# Antibody variants against a BACON domain-containing protein

Target, a BACON domain-containing protein from Bacteroidota: MKTRKKKITSLFILTMISLAFTACSKDDGGSDNVPNASVHKMILKAETSGSTIHHILYGYDDEMTSVSGISETSWTSQEIVLPENASVANFTANAVGVNDASTLKLQIFIDGVLKKEEVGTGTILSVRTHHNLR

Starting antibody Fv, numbered sequentially along each chain: VH: QITLKESGPTLVKPTQTLTLTCTFSGFSLDEEFYPDSWIRQPPGKALEWLALIAFEDLVKNNPSLKSRLTVTKDTSKNQVVLTMTNMDPVDTATYYCARVDAQTGFAYWGQGTLVTVSS VL: DIQMTQSPSSLSTSVGDRVTITCRASQGIREALAWYQQKPGKAPKLLIYEASYLQSGVASRFSGSGSGTDFTFTISSLQPEDVATYFCQQDANFPWTFGQGTKLEIK

The two are predicted to dock like this:
């Protein structure tokens, strides 16, 4: 069910249902050296050359979150816990460039490692990027 | 389920102005942040991107047609309108409206409308 | 403007065959390339986005690969319903541009 994918959330709901950030603060006991490869953590970053970001859409597979009503020159997500069966990370941002040389860079980090970077240019900055998690 | 439908005249005389309307139904709330485009296809030829309208009514026209094209959006009617001046027989084509999906590409297309330009 | 050149312009082959279509961009576009299927009298249908990602609801026999300037679209085992024209499209730079298309037929 992909009902979240279809939602642009206006400023009213962007906020702060904040159920997100108590994320993995629980002590999971550090197991042995078996890789915890089935549970990954993602950080997303968007950075402009001084332009204004108005909308972010991000998530994995059909679990998407929309952030609207913002006006930022840069944006960084909270930490996103990826379930073991997640297959594609998705990241889209929309910004207004001040001129044809304006840029918008999107970055996907998995477990602290940069996995994907995409850059758009111009006065209409609509940049999409994806990363296969398998 | 989002659908798009083009409407407007199917026959236009040279030098006349073409006005086409794209009406959206069943759309997602996030569409106002993603571009809507007009794309045409002359019979037997490649698709040509004409213009888009994006968030905050930012418009980008194909430079080869820039002075002839106007694109506007009326969100209260769920419509995007293309106006193209000084039509010529070489402008005979099927005209499509299409919307960019937030994650992918042009995932939503109207069925197209054939516009014939002849005297 | 970024020109997109497809090869071949047309192709006639048999059911079950592997089909390969290539698309070349006149300058680097990273992975900002999509593939569309268009049947006669119909609007294009998005198959592949960002060079290699399969659109939801599209059969797994369709695939794409490539980066930079050289891209490949593949049908692993041609089916009768795949008769269509296939287009690549770049969205890296304005104006967005399409390849000239590859018409695919069955012998």
């Amino acid at each position: 069910m992909k009902t979240r994918k279809k939602k642009i959330t206006s400023l009213f709901i962007l906020t702060m249902i904040s159920l997100a950030f108590t994320a993995c603060s629980k002590d999971d006991g550090g197991s042995d050296n078996v890789p915890n490869a089935s549970v990954h953590k993602m950080i997303l970053k968007a950075e402009t050359s001084g332009s204004t970001i108005h909308h972010i859409l991000y998530g994995y597979d059909d679990e998407m979150t929309s952030v609207s009503g913002i006006s930022e020159t840069s944006w960084t997500s909270q930490e996103i816990v990826l379930p073991e069966n997640a297959s594609v990370a998705n990241f889209t941002a929309n910004a207004v460039g001040v001129n044809d040389a304006s840029t918008l860079k999107l970055q996907i980090f998995i477990d602290g490692v940069l996995k994907k970077e995409e850059v758009g240019t111009g006065t209409i900055l609509s940049v999409r990027t994806h990363h296969n998690l398998r | 389920q989002i659908t798009l439908k083009e409407s407007g005249p199917t026959l236009v005389k040279p030098t006349q102005t073409l006005t086409l309307t794209c009406t959206f139904s069943g759309f997602s709330l996030d569409e106002e942040f993603y571009p809507d485009s007009w794309i045409r296809q002359p019979p037997g030829k490649a698709l040509e991107w004409l213009a888009l309208i994006a968030f905050e009514d930012l418009v980008k026209n194909n430079p080869s047609l820039k002075s002839r094209l106007t694109v506007t959006k009326d969100t209260s009617k769920n419509q995007v309108v293309l106006t193209m001046t000084n039509m010529d027989p070489v402008d005979t084509a099927t005209y499509y409206c299409a919307r960019v999906d937030a994650q992918t590409g042009f995932a939503y297309w109207g069925q197209g409308t054939l516009v014939t330009v002849s005297s | 403007d970024i020109q997109m050149t497809q090869s071949p312009s047309s192709l006639s082959t048999s059911v079950g065959d592997r089909v390969t279509i290539t698309c070349r961009a006149s300058q680097g576009i990273r992975e900002a390339l999509a593939w569309y299927q268009q049947k006669p009298g119909k609007a294009p249908k998005l198959l592949i986005y960002e060079a290699s990602y399969l659109q939801s609801g599209v059969a797994s026999r369709f695939s794409g690969s490539g980066s930079g300037t050289d891209f490949t679209f593949t049908i692993s085992s041609l089916q009768p319903e795949d008769v269509a024209t296939y287009f690549c499209q770049q969205d890296a730079n304005f104006p967005w541009t399409f390849g000239q298309g590859t018409k695919l037929e069955i012998k």

Every structure and every effect on binding described here comes from computation, not from experiment.

## Heavy-chain Asp30Phe and Gln103Tyr

Q: Does predicted binding rise after heavy-chain Asp30Phe and Gln103Tyr?

A: No, it stays about flat, and the starting design is kept. In CDR-H3, Tyr103 retains glutamine's contacts with target Asn90 and His130 and also reaches target Lys6, Leu57 and Met64. In CDR-H1, Asp30 only grazes the target, and Phe30 finds no lasting partner. The wider contact brings no net gain.

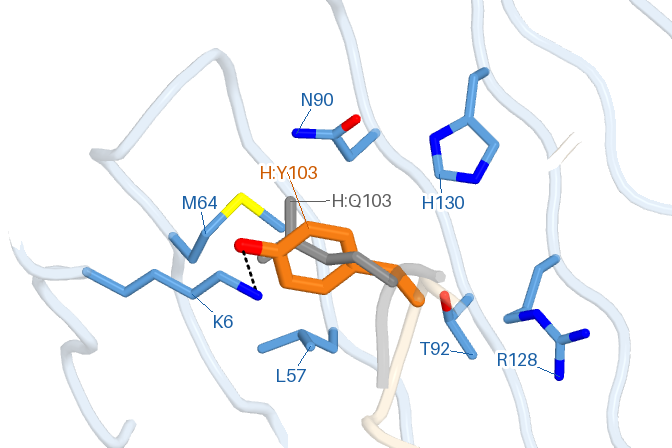
Heavy-chain Gln103Tyr, with the old side chain in grey, the new one in orange, and target residues including Leu57, Met64 and His130 in blue. Dashes in these pictures mark polar contacts in a single prediction; a bond that most other predictions lack is treated as absent in the text.

## Heavy-chain Pro35Leu

Q: Is the antibody predicted to bind better with heavy-chain Pro35Leu?

A: Yes, far better, and the edit is carried forward. Proline in CDR-H1 hardly reaches target Ser126, whereas leucine rests against it. Heavy-chain Leu52 gains contact with target Ile124, and a backbone hydrogen bond to target Arg128 passes from heavy-chain Thr104 to Asp101. Leucine may fill the space better, or relieve a backbone constraint imposed by proline.

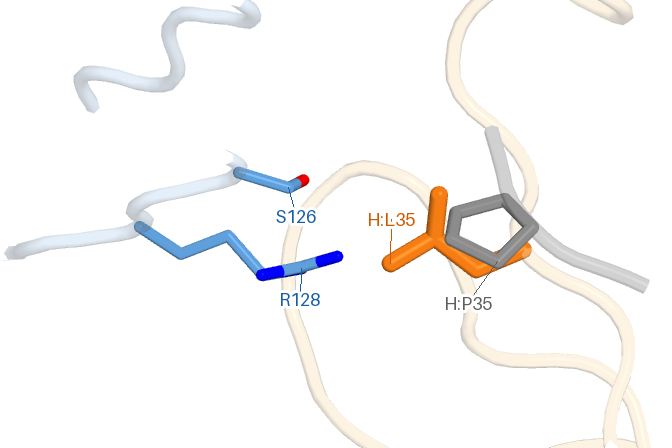
Heavy-chain Pro35Leu with target Ser126 and Arg128.

## Heavy-chain Phe33Ile and Leu35Ile

Q: Do heavy-chain Phe33Ile and Leu35Ile help or hurt?

A: They hurt predicted binding relative to the best design so far. Phe33 spans target His55, Ile56 and Leu57, while Ile33 holds only His55. Ile35 also loses most of leucine's contact with target Ser126. Isoleucine branches close to the backbone and may lack the reach, though neither edit can be blamed alone.

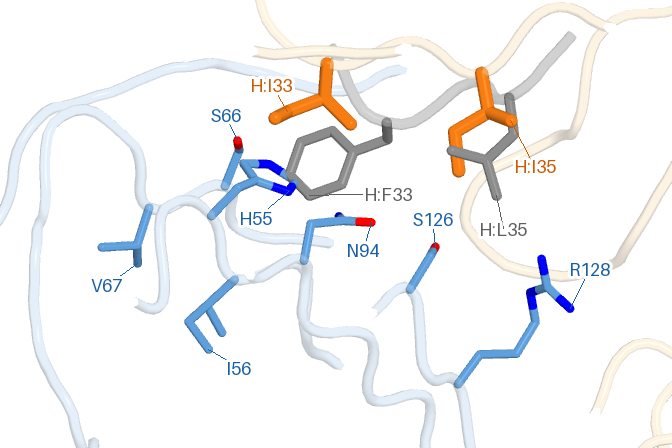
Heavy-chain Phe33Ile and Leu35Ile with target residues including His55, Ile56 and Ser126.

## Heavy-chain Asp101Gly

Q: Is complex formation favoured or disfavoured by heavy-chain Asp101Gly?

A: Strongly disfavoured, in the prediction. This CDR-H3 position keeps its backbone hydrogen bond to target Arg128, but the antibody shifts, and heavy-chain Lys60 loses its salt bridge to target Asp100. Glycine's flexibility may unsettle the loop.

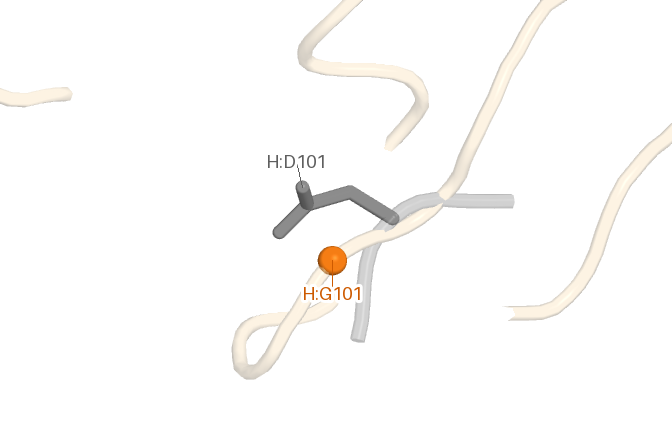
The site of heavy-chain Asp101Gly, with no target residue near enough to show.

## Heavy-chain Ala102Lys

Q: Does computed binding rise after heavy-chain Ala102Lys?

A: No, it stays about level, so alanine remains. Both residues bond to target Thr92 through the CDR-H3 backbone, which may explain why the swap is tolerated. Lysine's added contact with target Leu57 brings no clear benefit.

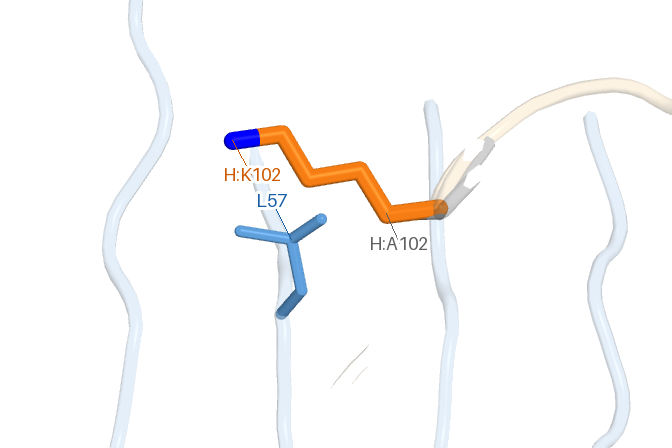
Heavy-chain Ala102Lys with target Leu57.

## Heavy-chain Phe55Asn and Leu58Met

Q: Is the antibody expected to bind better with heavy-chain Phe55Asn and Leu58Met?

A: No, far worse. In CDR-H2, Phe55 covers target His55, Asn94, Ala95, Val96 and Ile124, and the small, polar asparagine holds none of them. Met58 keeps leucine's contact with target Val96 but loses Ile124, and the antibody moves. Lost hydrophobic packing is the likely cause.

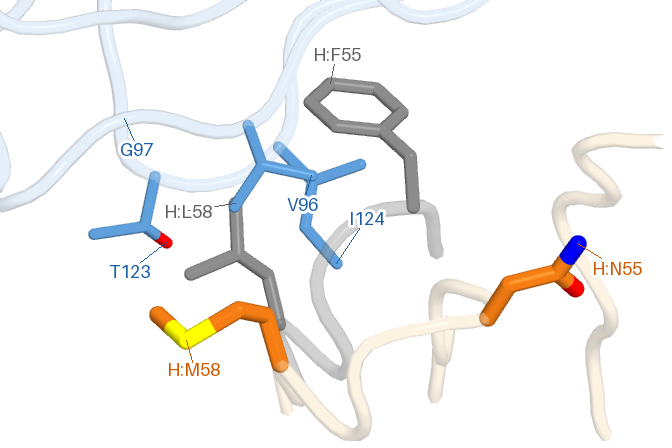
Heavy-chain Phe55Asn and Leu58Met near target Val96 and Ile124, with the earlier antibody overlaid on the new pose.

## Heavy-chain Leu58Phe

Q: Does heavy-chain Leu58Phe help or hurt?

A: It hurts predicted binding greatly. Leucine lies against both target Val96 and Ile124, while phenylalanine meets only Val96. Heavy-chain Asp101 also loses its backbone bond to target Arg128. Both side chains are hydrophobic, so shape appears to matter here.

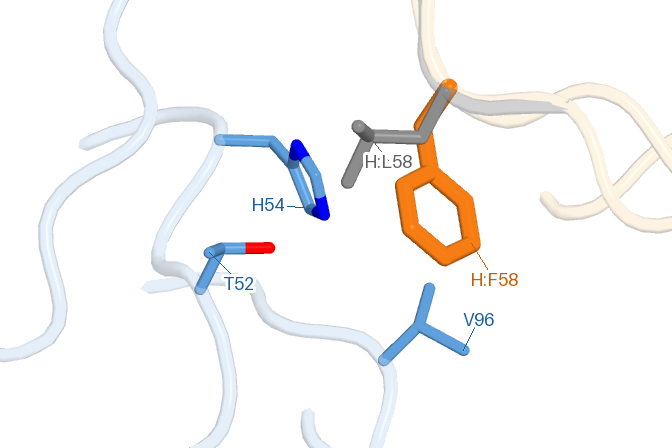
Heavy-chain Leu58Phe near target Thr52, His54 and Val96, with the earlier antibody overlaid on the new pose.

## Light-chain Tyr49Thr and Tyr53Arg

Q: Is complex formation favoured or disfavoured by light-chain Tyr49Thr and Tyr53Arg?

A: Heavily disfavoured, as modelled. Framework Tyr49 leans on target His130, a contact threonine loses. In CDR-L2, Tyr53 lies against target Val88 and His130 through Asn132, hydrogen bonding to that stretch of backbone. Arg53 keeps only the His130 packing and adds a bond to target Asn90. This surface seems to suit the broad tyrosine rings, though their separate contributions are unknown.

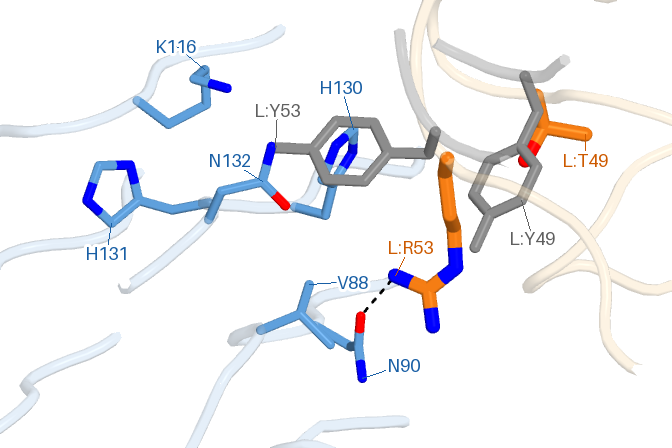
Light-chain Tyr49Thr and Tyr53Arg with target residues including Val88, Asn90, His130 and Asn132.

## Heavy-chain Glu56Leu

Q: Does modelled binding rise after heavy-chain Glu56Leu?

A: No, it stays roughly flat, and glutamate is kept. Either CDR-H2 side chain sits against target His54, suggesting that the charge is dispensable. Other changes may offset each other: light-chain Glu50 gains a salt bridge to target Arg128, while heavy-chain Phe55 loses target Val96.

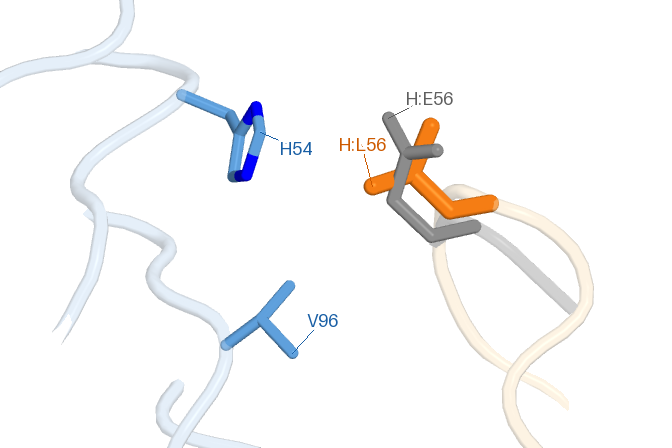
Heavy-chain Glu56Leu with target His54 and Val96.

## Heavy-chain Val59Met and light-chain Tyr53Thr

Q: Is predicted binding better with heavy-chain Val59Met and light-chain Tyr53Thr?

A: No, far worse. The antibody cannot be placed reliably on the target, so its new contacts are unknown. Val59 in CDR-H2 only brushes target Ile124, whereas Tyr53 engages target Val88 and His130 through Asn132. Losing the tyrosine is a plausible cause, but the pair does not isolate it.

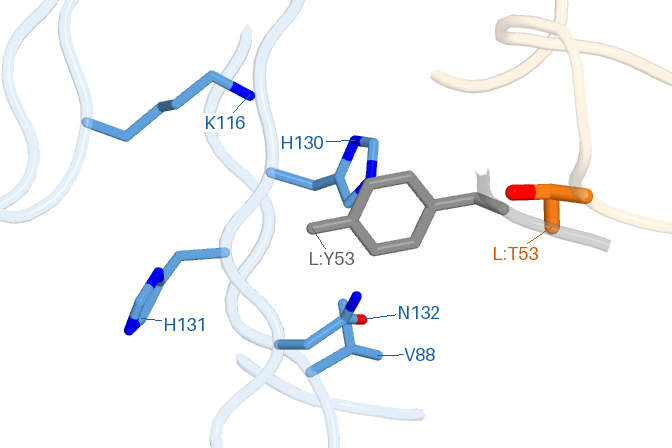
Light-chain Tyr53Thr in an uncertain pose, with target residues including Val88, His130 and Asn132.

## Heavy-chain Asp30Arg

Q: Does heavy-chain Asp30Arg help or hurt?

A: It hurts computed binding. In the best design so far, Asp30 just skims target Ser66. Arginine makes no lasting contact, and the antibody shifts. The charge reversal may play a part, but direct contacts do not explain the decline.

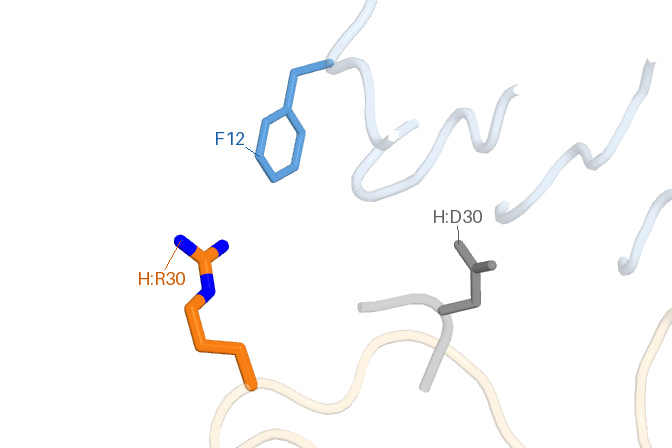
Heavy-chain Asp30Arg with target Phe12, the earlier antibody overlaid on the new pose.

## Heavy-chain Val100Arg and light-chain Ala32Lys

Q: Is complex formation favoured or disfavoured by heavy-chain Val100Arg and light-chain Ala32Lys?

A: Favoured, in the prediction, and both edits join Leu35 in the best design so far. In CDR-L1, Ala32 scarcely reaches target Glu118, while Lys32 forms a salt bridge with it and a hydrogen bond to the backbone of target Arg128. In CDR-H3, Arg100 lies against Arg128, which valine only grazes, although this brings like charges together. The salt bridge offers an appealing explanation, but the gain belongs to the pair.

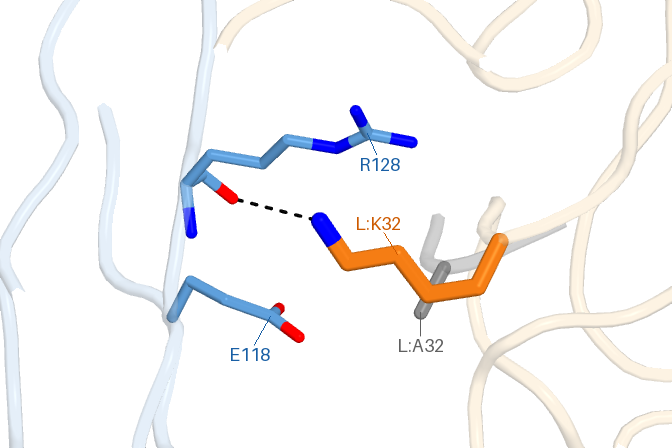
Light-chain Ala32Lys with target Glu118 and Arg128.

## Heavy-chain Ala54Glu and Phe55Val

Q: Does predicted binding rise after heavy-chain Ala54Glu and Phe55Val?

A: No, it falls sharply. In CDR-H2, Ala54 sits against target Ile124, while glutamate merely brushes target His54. Val55 loses the whole patch that phenylalanine covers, and heavy-chain Glu56 loses its hydrogen bond to target His54. Valine is probably too small, and a charge may be unwelcome beside this largely nonpolar patch.

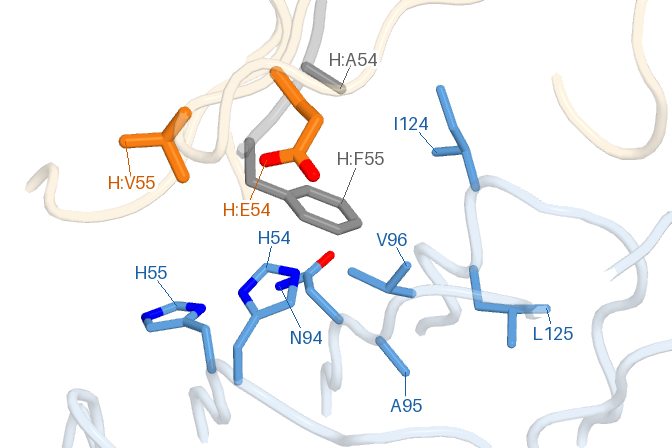
Heavy-chain Ala54Glu and Phe55Val with target residues including His54, Asn94, Val96 and Ile124.

## Light-chain Ser56Thr

Q: Is the antibody expected to bind better with light-chain Ser56Thr?

A: No, about the same, so serine stays. Neither CDR-L2 residue makes a persistent target contact. Heavy-chain Phe55 loses touch with target Leu125 at no evident cost.

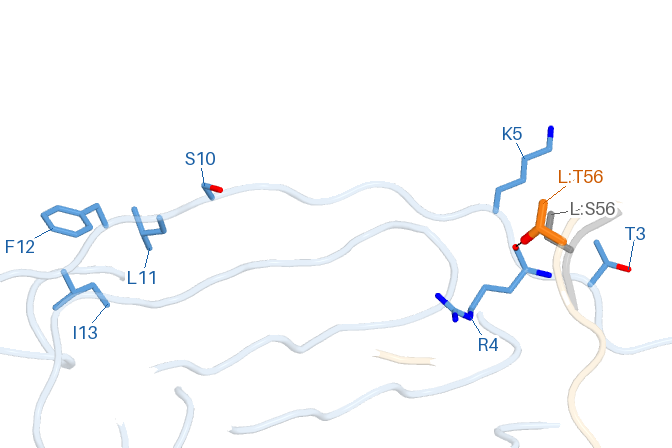
Light-chain Ser56Thr with target residues including Arg4, Lys5, Leu11 and Phe12.

## Heavy-chain Val59Thr

Q: Does heavy-chain Val59Thr help or hurt?

A: Neither: modelled binding is about unchanged, and valine is kept. The two side chains are similar in shape and both only skim target Ile124, so the added hydroxyl probably has little to affect.

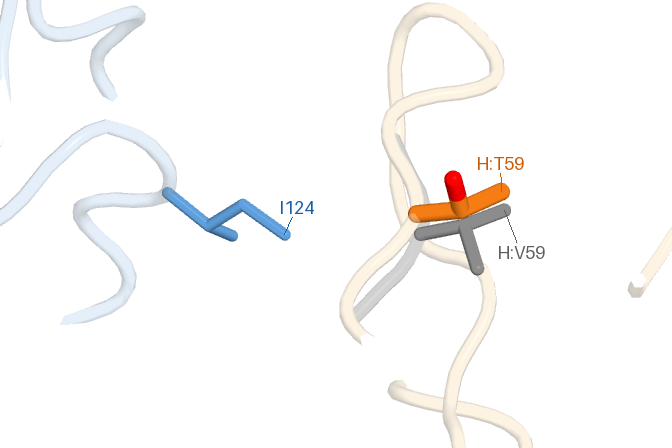
Heavy-chain Val59Thr with target Ile124.

## Heavy-chain Leu58Tyr and Arg100Tyr

Q: Is complex formation favoured or disfavoured by heavy-chain Leu58Tyr and Arg100Tyr?

A: Disfavoured, as computed, and neither edit is kept. Tyr58 preserves leucine's contacts with target Val96 and Ile124. Tyr100 replaces arginine's like-charge packing against target Arg128 with a hydrogen bond. However, heavy-chain Asp101 and Ala102 lose their backbone bonds to target Arg128 and Thr92, respectively. The pair may disturb how CDR-H3 sits.

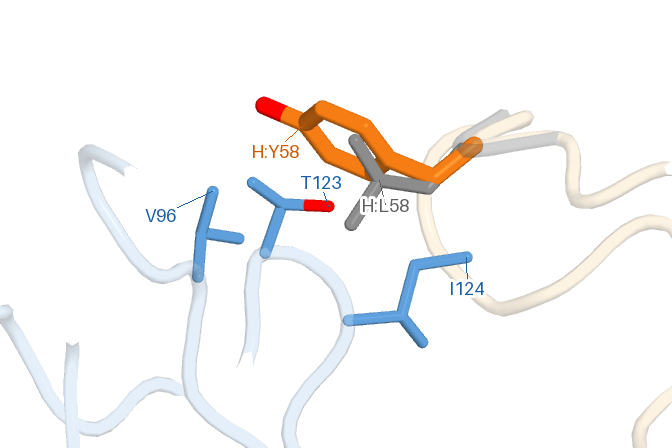
Heavy-chain Leu58Tyr with target Val96, Thr123 and Ile124.

## Heavy-chain Pro35Leu and Val100Arg with light-chain Ala32Lys

The best design overall carries these three edits. It is predicted to bind far better than the start, and its interface is modelled with confidence.

Its sequence: VH: QITLKESGPTLVKPTQTLTLTCTFSGFSLDEEFYLDSWIRQPPGKALEWLALIAFEDLVKNNPSLKSRLTVTKDTSKNQVVLTMTNMDPVDTATYYCARRDAQTGFAYWGQGTLVTVSS VL: DIQMTQSPSSLSTSVGDRVTITCRASQGIREKLAWYQQKPGKAPKLLIYEASYLQSGVASRFSGSGSGTDFTFTISSLQPEDVATYFCQQDANFPWTFGQGTKLEIK

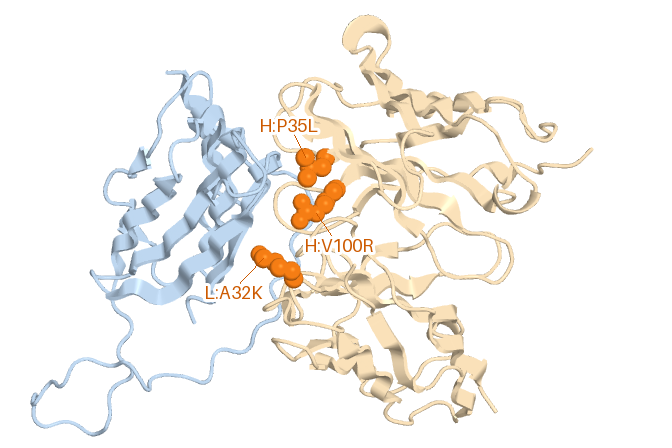
The whole complex, with the target in pale blue, the antibody in pale orange and the side chains that differ from the start as orange spheres.

## What this target wants from a binder

The predictions favour well-fitted hydrophobic side chains against the target's strands. On the heavy chain, that means Phe33 over target His55 to Leu57, and a small Ala54, aromatic Phe55 and aliphatic Leu58 around target Val96 and Ile124. Leucine in place of proline at heavy-chain position 35 gives the clearest gain from a single edit.

Polar contacts complete the modelled interface. The heavy-chain backbone from Asp101 to Thr104 bonds to target Thr92, Arg128 and His130. Light-chain Arg30 and Lys32 supply positive charge at target Glu118, with Lys32 favoured in combination with heavy-chain Arg100. Light-chain Tyr49 and Tyr53 set aromatic rings against target His130.

The predictions argue against glycine at heavy-chain position 101, phenylalanine at 58 and arginine at 30. They also disfavour every design that removes the ring from heavy-chain Phe33 or Phe55, or light-chain Tyr49 or Tyr53, although each removal comes with another edit. Heavy-chain Glu56Leu, Val59Thr and Ala102Lys and light-chain Ser56Thr are tolerated, but offer no predicted advantage.